Mutations at the interface between a nanobody and a rice ligase

A methionine, with its flexible, sulfur-containing side chain, lay among alanines and a leucine on a largely helical surface of phosphopantothenate--cysteine ligase 2 from Oryza sativa subsp. japonica. This patch and the neighbouring aspartates and arginines formed the target site for a nanobody binder. All structures and outcomes described here were computed predictions, and binding was never measured.

Target sequence: MAADPTTGGGEAESFFRAAPPLRDQDRVAGDLADFVARHSGSGGGGRLAGVVCVTSGGTTVPLEQRCVRYIDNFSSGQRGAASTEYFLKAGYAVIFIYRRGSKQPYCRFLPEDSFLDLFELGEESDIQVPESHAAVVKTAIRNYRKAIDEGLLLKLPFTTIFEYLQLLQMVGTAMNCLGRQGMFYLAAAVSDFYVPWESMAKHKIESASGPLNMQLNQVPKMLFILRKQWAPSAFCVSFKLETDPDILLQKAEAALRKYGMNVVVANELANYKDVVVMVTSNGRTTVRRPSKEDDVEEQLIDLLVEMHSEHIMQLNQDVHKLT

Starting nanobody: EVQLVESGGGVVQPGGSLRLSCAASGFTFSTYALYWYRQAAGIERELIASIYRGGSTNYVDSVKGRFTISRDNSENTMYLQMNSLRAEDTGLYYCATPYWLSGKWEDYWGQGTLVTVSS

In the starting model, the binder's CDR1 and CDR2 loops lay along the target helix bearing Asp31, Asp34 and Arg38, while CDR3 reached target Met170. Each variant was made from the current lead, the best design up to that point. Mutations always refer to the binder.

1. The first variant combined T31I, S56D and W105Y. Thr31 had grazed target Asp26 and Gly30, and Ser56 had hydrogen-bonded to target Arg38. Trp105 had rested against target Ala29, Leu32, Ala33, Met170, Thr173 and Ala174, hydrogen-bonding to Thr173 and the Met170 backbone. There was reason to expect weaker binding, so the starting design remained the lead. The variant could not be placed reliably on the target, leaving the cause unresolved.

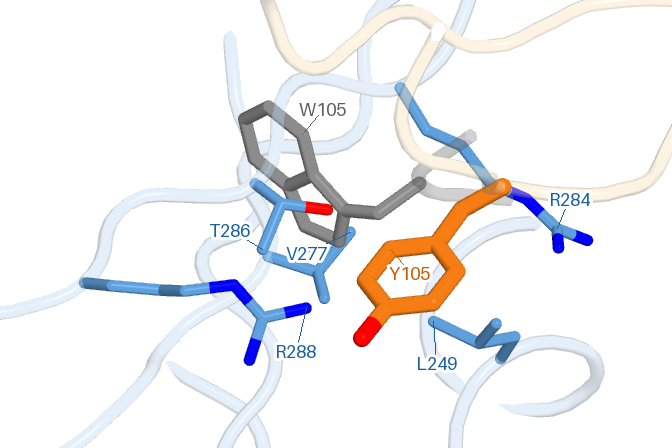
W105Y with the old binder overlaid on the new pose, showing the old side chain in gray, the new in orange, and target Leu249, Val277 and Arg284 in blue. Throughout, dashed lines are the polar contacts of just the one model drawn; the text follows the consensus of the predictions, so the two can differ.

2. Y52W and W105Y exchanged aromatic rings at Tyr52, which had leaned on target Asp34 and Arg38, and at Trp105, beside target Met170. The pair impaired predicted binding and was dropped. No dependable binding geometry emerged to distinguish the effect of enlarging one ring from that of shrinking the other.

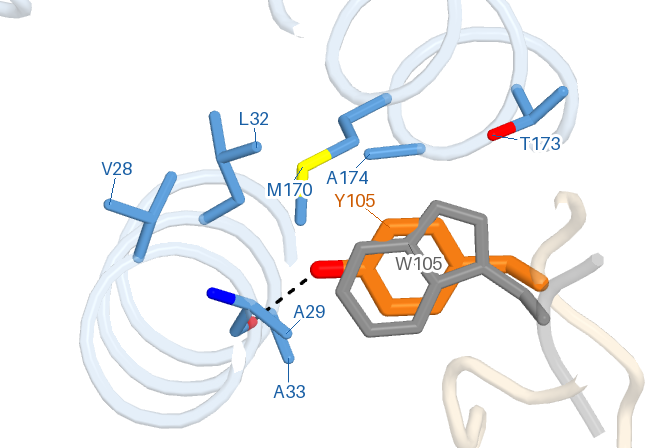
W105Y with target Ala29, Leu32, Met170 and Thr173.

3. S56D, N58Y and W105Y altered the serine bonded to target Arg38, an asparagine with no steady target contact, and the same tryptophan. The computed effect on binding, judged against the current lead, was a reduction, and the lead stood. An aspartate might in principle have paired with Arg38, but the model was too uncertain to show this.

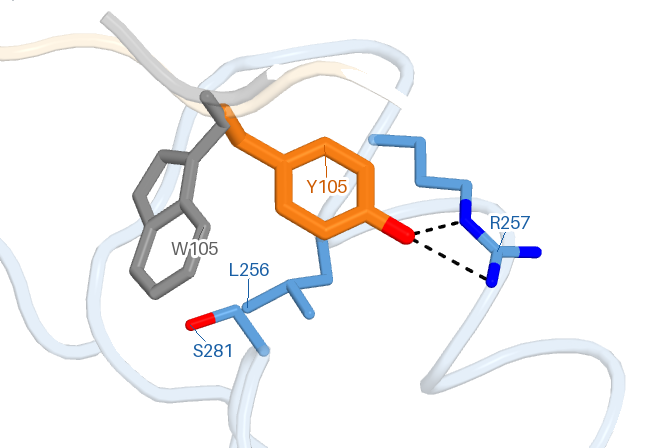
W105Y, with the old binder overlaid on the new pose, and target Leu256, Arg257 and Ser281.

4. W105Y and E106T changed the tryptophan on the hydrophobic patch and the adjacent glutamate, which had no lasting target partner. The variant was predicted to associate less readily than the current lead and was set aside. Its position on the target was uncertain, so no new contacts could be assigned.

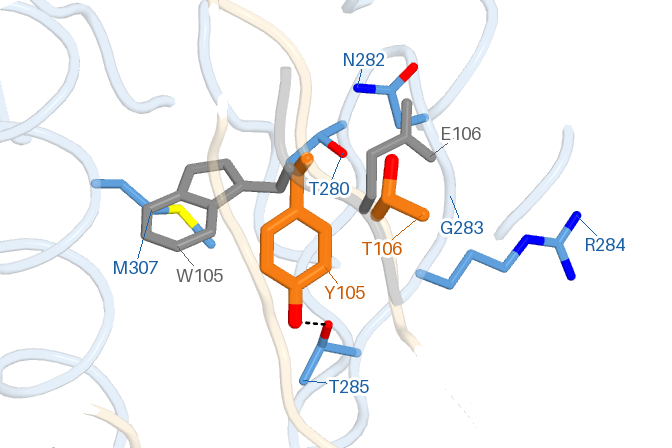
W105Y and E106T, with the old binder overlaid on the new pose, and target Thr280, Arg284 and Met307.

5. W105Y, again replacing the ring against target Met170, was paired with D107Y, at an aspartate without steady target contact. Binding was expected to be weaker, and the starting design was retained. Once more, no reliable pose emerged. The shared W105Y mutation was the likeliest cause of the losses so far, although it had not been tested alone in this background.

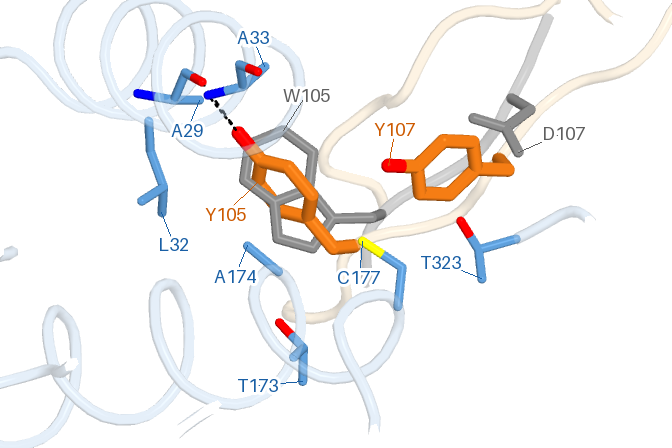
W105Y and D107Y with target Ala29, Leu32, Thr173 and Cys177.

6. T31R, Y52F and Y108V came together. Thr31 had only brushed target Asp26 and Gly30, Tyr52 had contacted target Asp34 and Arg38, and Tyr108 had no steady partner. The combination merited attention because it greatly improved predicted binding, and it became the current lead. Arg31 formed a salt bridge with target Asp31 and lay against Gly30 and the like-charged Arg27. Phe52 met target Ala37 and Arg38, while Val108 made no stable contact. Binder Thr28 and Tyr32 gained hydrogen bonds to target Asp26. The salt bridge plausibly anchored CDR1, but the three contributions were not separated.

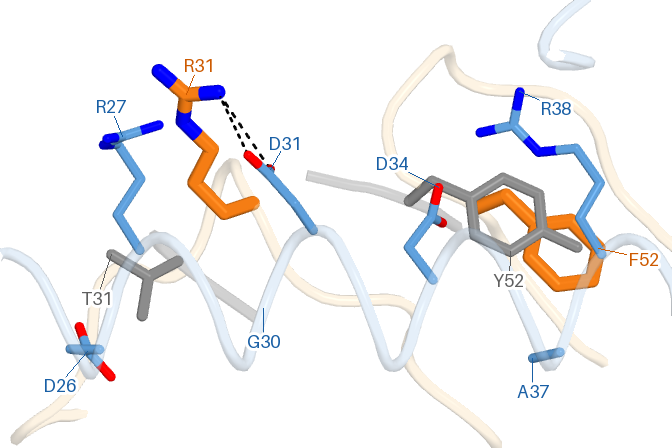
T31R and Y52F with target Asp26, Arg27, Asp31, Ala37 and Arg38.

7. G55K placed a lysine at a CDR2 glycine that had no persistent target contact. Its effect on modelled binding was about neutral, and it was not kept. Although binder Asn58 gained a hydrogen bond to the backbone of target Ser42, Lys55 itself found no partner, which probably explained the lack of change.

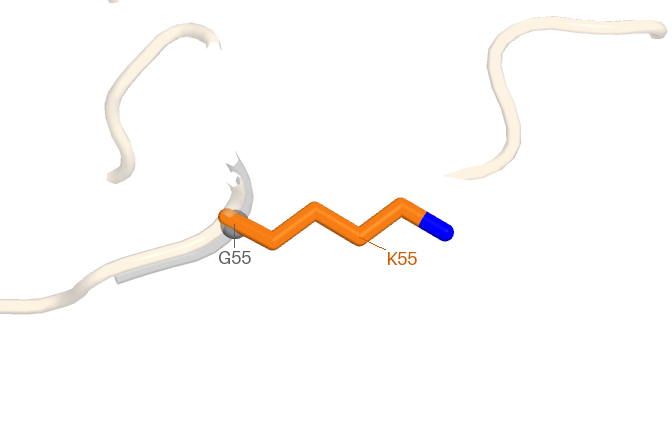
G55K, with no target residue close enough to be drawn.

8. R53K replaced an arginine that had formed a salt bridge with target Asp31 and a backbone hydrogen bond to Asp34. The variant was predicted to associate about as readily as the current lead, which was retained. Lys53 preserved both interactions, suggesting that positive charge mattered more here than arginine's particular shape.

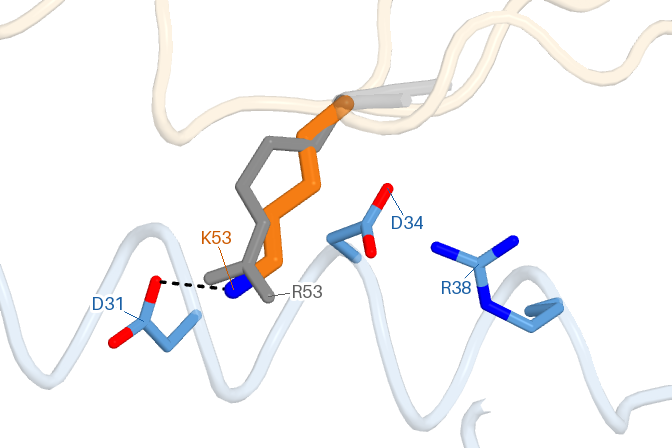
R53K with target Asp31, Asp34 and Arg38.

9. A33V, F52Y and W105Y spanned all three loops. Binder Ala33 had touched target Asp34, Phe52 had met target Ala37 and Arg38, and Trp105 had covered the methionine patch. There was reason to expect stronger binding, and this variant became the current lead. Val33 additionally reached target Ala37, and Tyr52 added target Asp34. Tyr105 hydrogen-bonded to the backbone of target Ala29 but lacked the tryptophan's bonds to Met170 and Thr173. Fuller packing along the helix may have outweighed that loss.

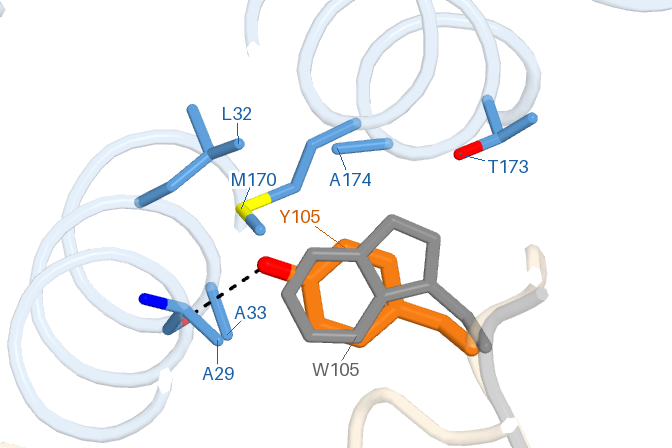
W105Y with target Ala29, Leu32, Ala33 and Met170.

10. R31N, V33A and V108Y changed the arginine paired with target Asp31, the valine against target Asp34 and Ala37, and a valine without steady contact. Together they severely impaired predicted binding and were discarded. No trustworthy pose remained, so the loss of the salt bridge and of the valine's packing could only be inferred as causes.

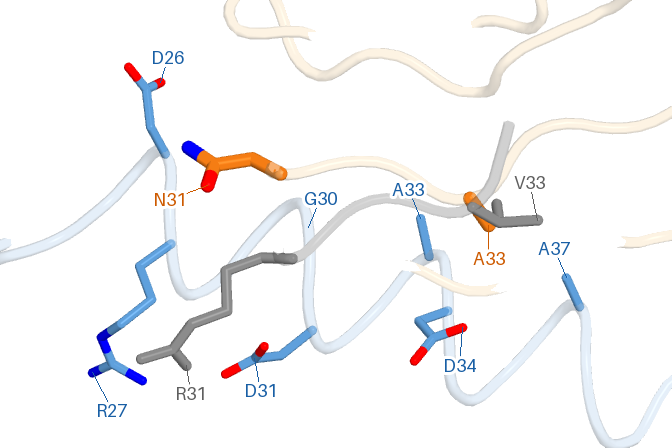
R31N and V33A with target Arg27, Asp31, Asp34 and Ala37.

11. N58K and L101K introduced lysines at Asn58, which had skimmed target Gly43, and Leu101, which had no regular partner. Judged against the current lead, the computed effect on binding was roughly neutral, and neither was adopted. Lys58 settled against Gly43, Lys101 stayed free, and binder Ser56 lost a hydrogen bond to target Arg38. These small changes may have offset each other.

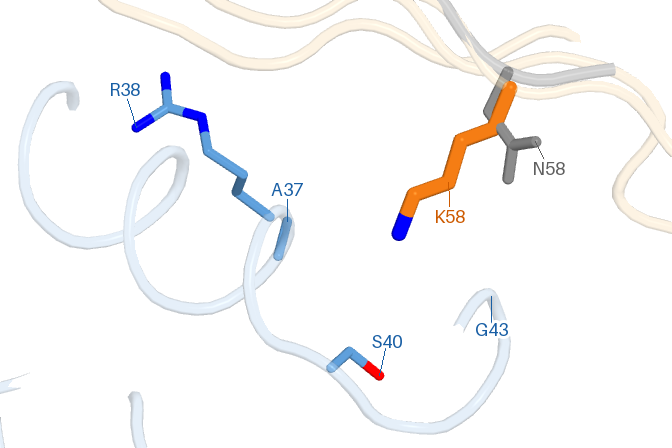
N58K with target Ala37, Arg38, Ser40 and Gly43.

12. R31T, V33G and V108Y replaced the partner of target Asp31, the side chain against target Asp34 and Ala37, and the noncontacting Val108. The variant was predicted to associate far less readily than the current lead and was rejected. Thr31 merely grazed target Asp26 and Gly30, and binder Thr28 and Tyr32 lost their hydrogen bonds to Asp26. New bonds from binder Tyr35 and the Gly33 backbone to target Asp34 apparently did not compensate for the looser hold of CDR1.

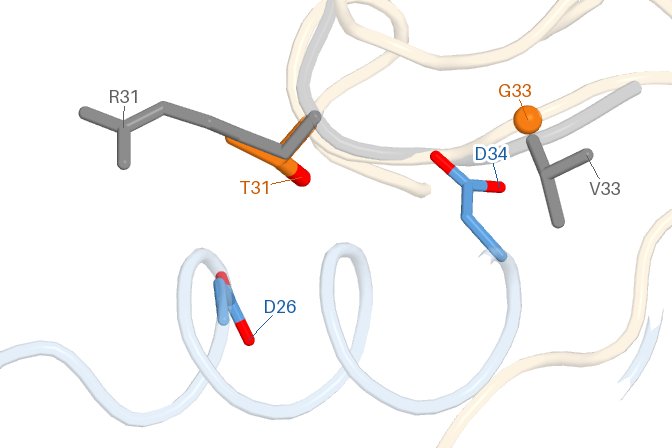
R31T and V33G, with the old binder overlaid on the new pose, and target Asp26 and Asp34.

13. Y105W alone replaced the tyrosine that had lain on the methionine patch and bonded to the backbone of target Ala29. Slightly stronger binding was expected, and the variant became the current lead. Trp105 regained packing against target Thr173 and hydrogen bonds to it and the Met170 backbone, suggesting that the larger indole fitted somewhat better. The gain in variant 9 therefore probably came from A33V, F52Y or both.

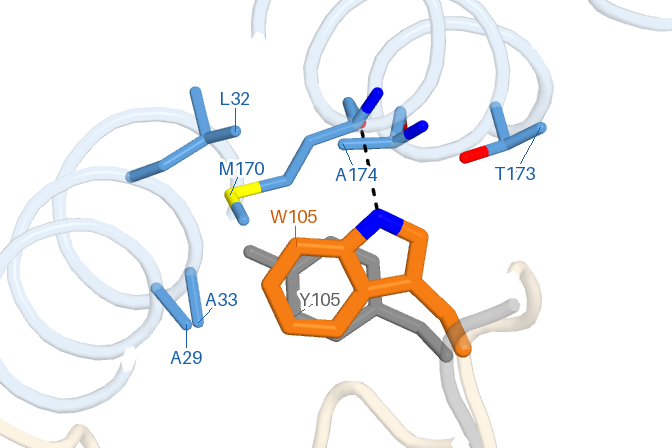
Y105W with target Ala29, Leu32, Met170, Thr173 and Ala174.

14. T28E and R31W changed the threonine hydrogen-bonded to target Asp26 and the arginine paired with target Asp31. The pair was notable for impairing predicted binding, and the lead stood. Glu28 made no steady contact, Trp31 lay against target Asp26 and Arg27 without a salt bridge, and binder Tyr32 lost contacts with Asp26 and Ala29. Either the missing charge pair or repulsion between Glu28 and Asp26 could have contributed.

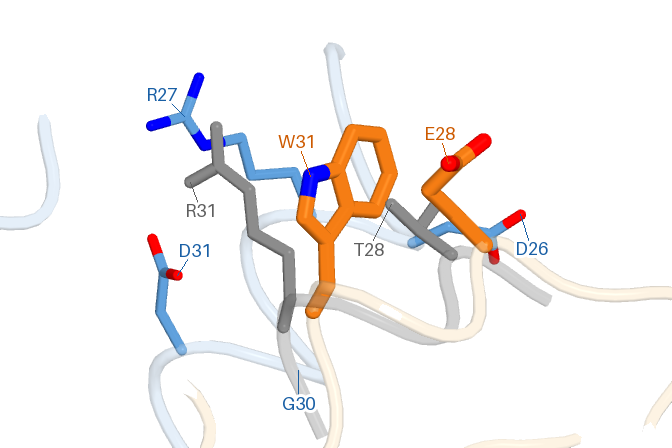
R31W and T28E with target Asp26, Arg27, Gly30 and Asp31.

The best design overall was variant 13, which differed from the start by T31R, A33V and Y108V. Its interface was modelled with confidence, and its predicted binding was far better than that of the starting nanobody.

Final sequence: EVQLVESGGGVVQPGGSLRLSCAASGFTFSRYVLYWYRQAAGIERELIASIYRGGSTNYVDSVKGRFTISRDNSENTMYLQMNSLRAEDTGLYYCATPYWLSGKWEDVWGQGTLVTVSS

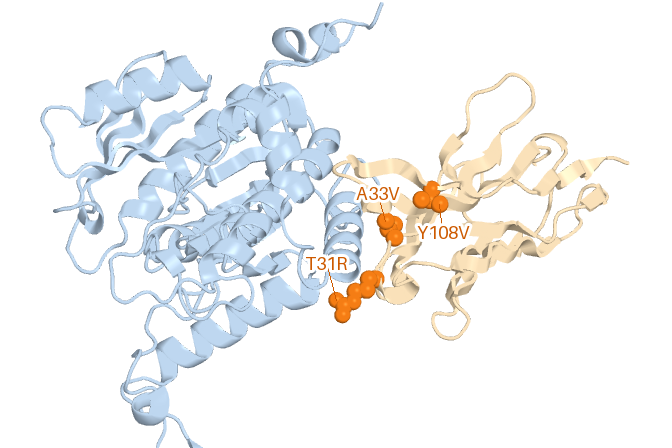
The final complex, with the target in pale blue, the binder in pale orange and the side chains that differ from the start as orange spheres.

The predictions favored a binder that engaged both the aspartates and the hydrophobic patch. Target Asp31 was best met by arginine at binder position 31 and a positive residue, arginine or lysine, at 53, while binder Thr28 and Tyr32 supplied hydrogen bonds to target Asp26. Valine at 33 and tyrosine at 52 together covered target Asp34 and Ala37. Around target Met170, the models placed binder Trp100 and favored a large aromatic ring at 105, with tryptophan slightly ahead of tyrosine. Val108 accompanied the gains, but no contact explained it and its contribution was never isolated.

Added lysines at 55, 58 and 101 offered no predicted benefit. The combinations to avoid were those that removed Arg31 while shrinking residue 33 or making residue 28 acidic, and those that replaced Trp105 in a binder lacking the CDR1 salt bridge.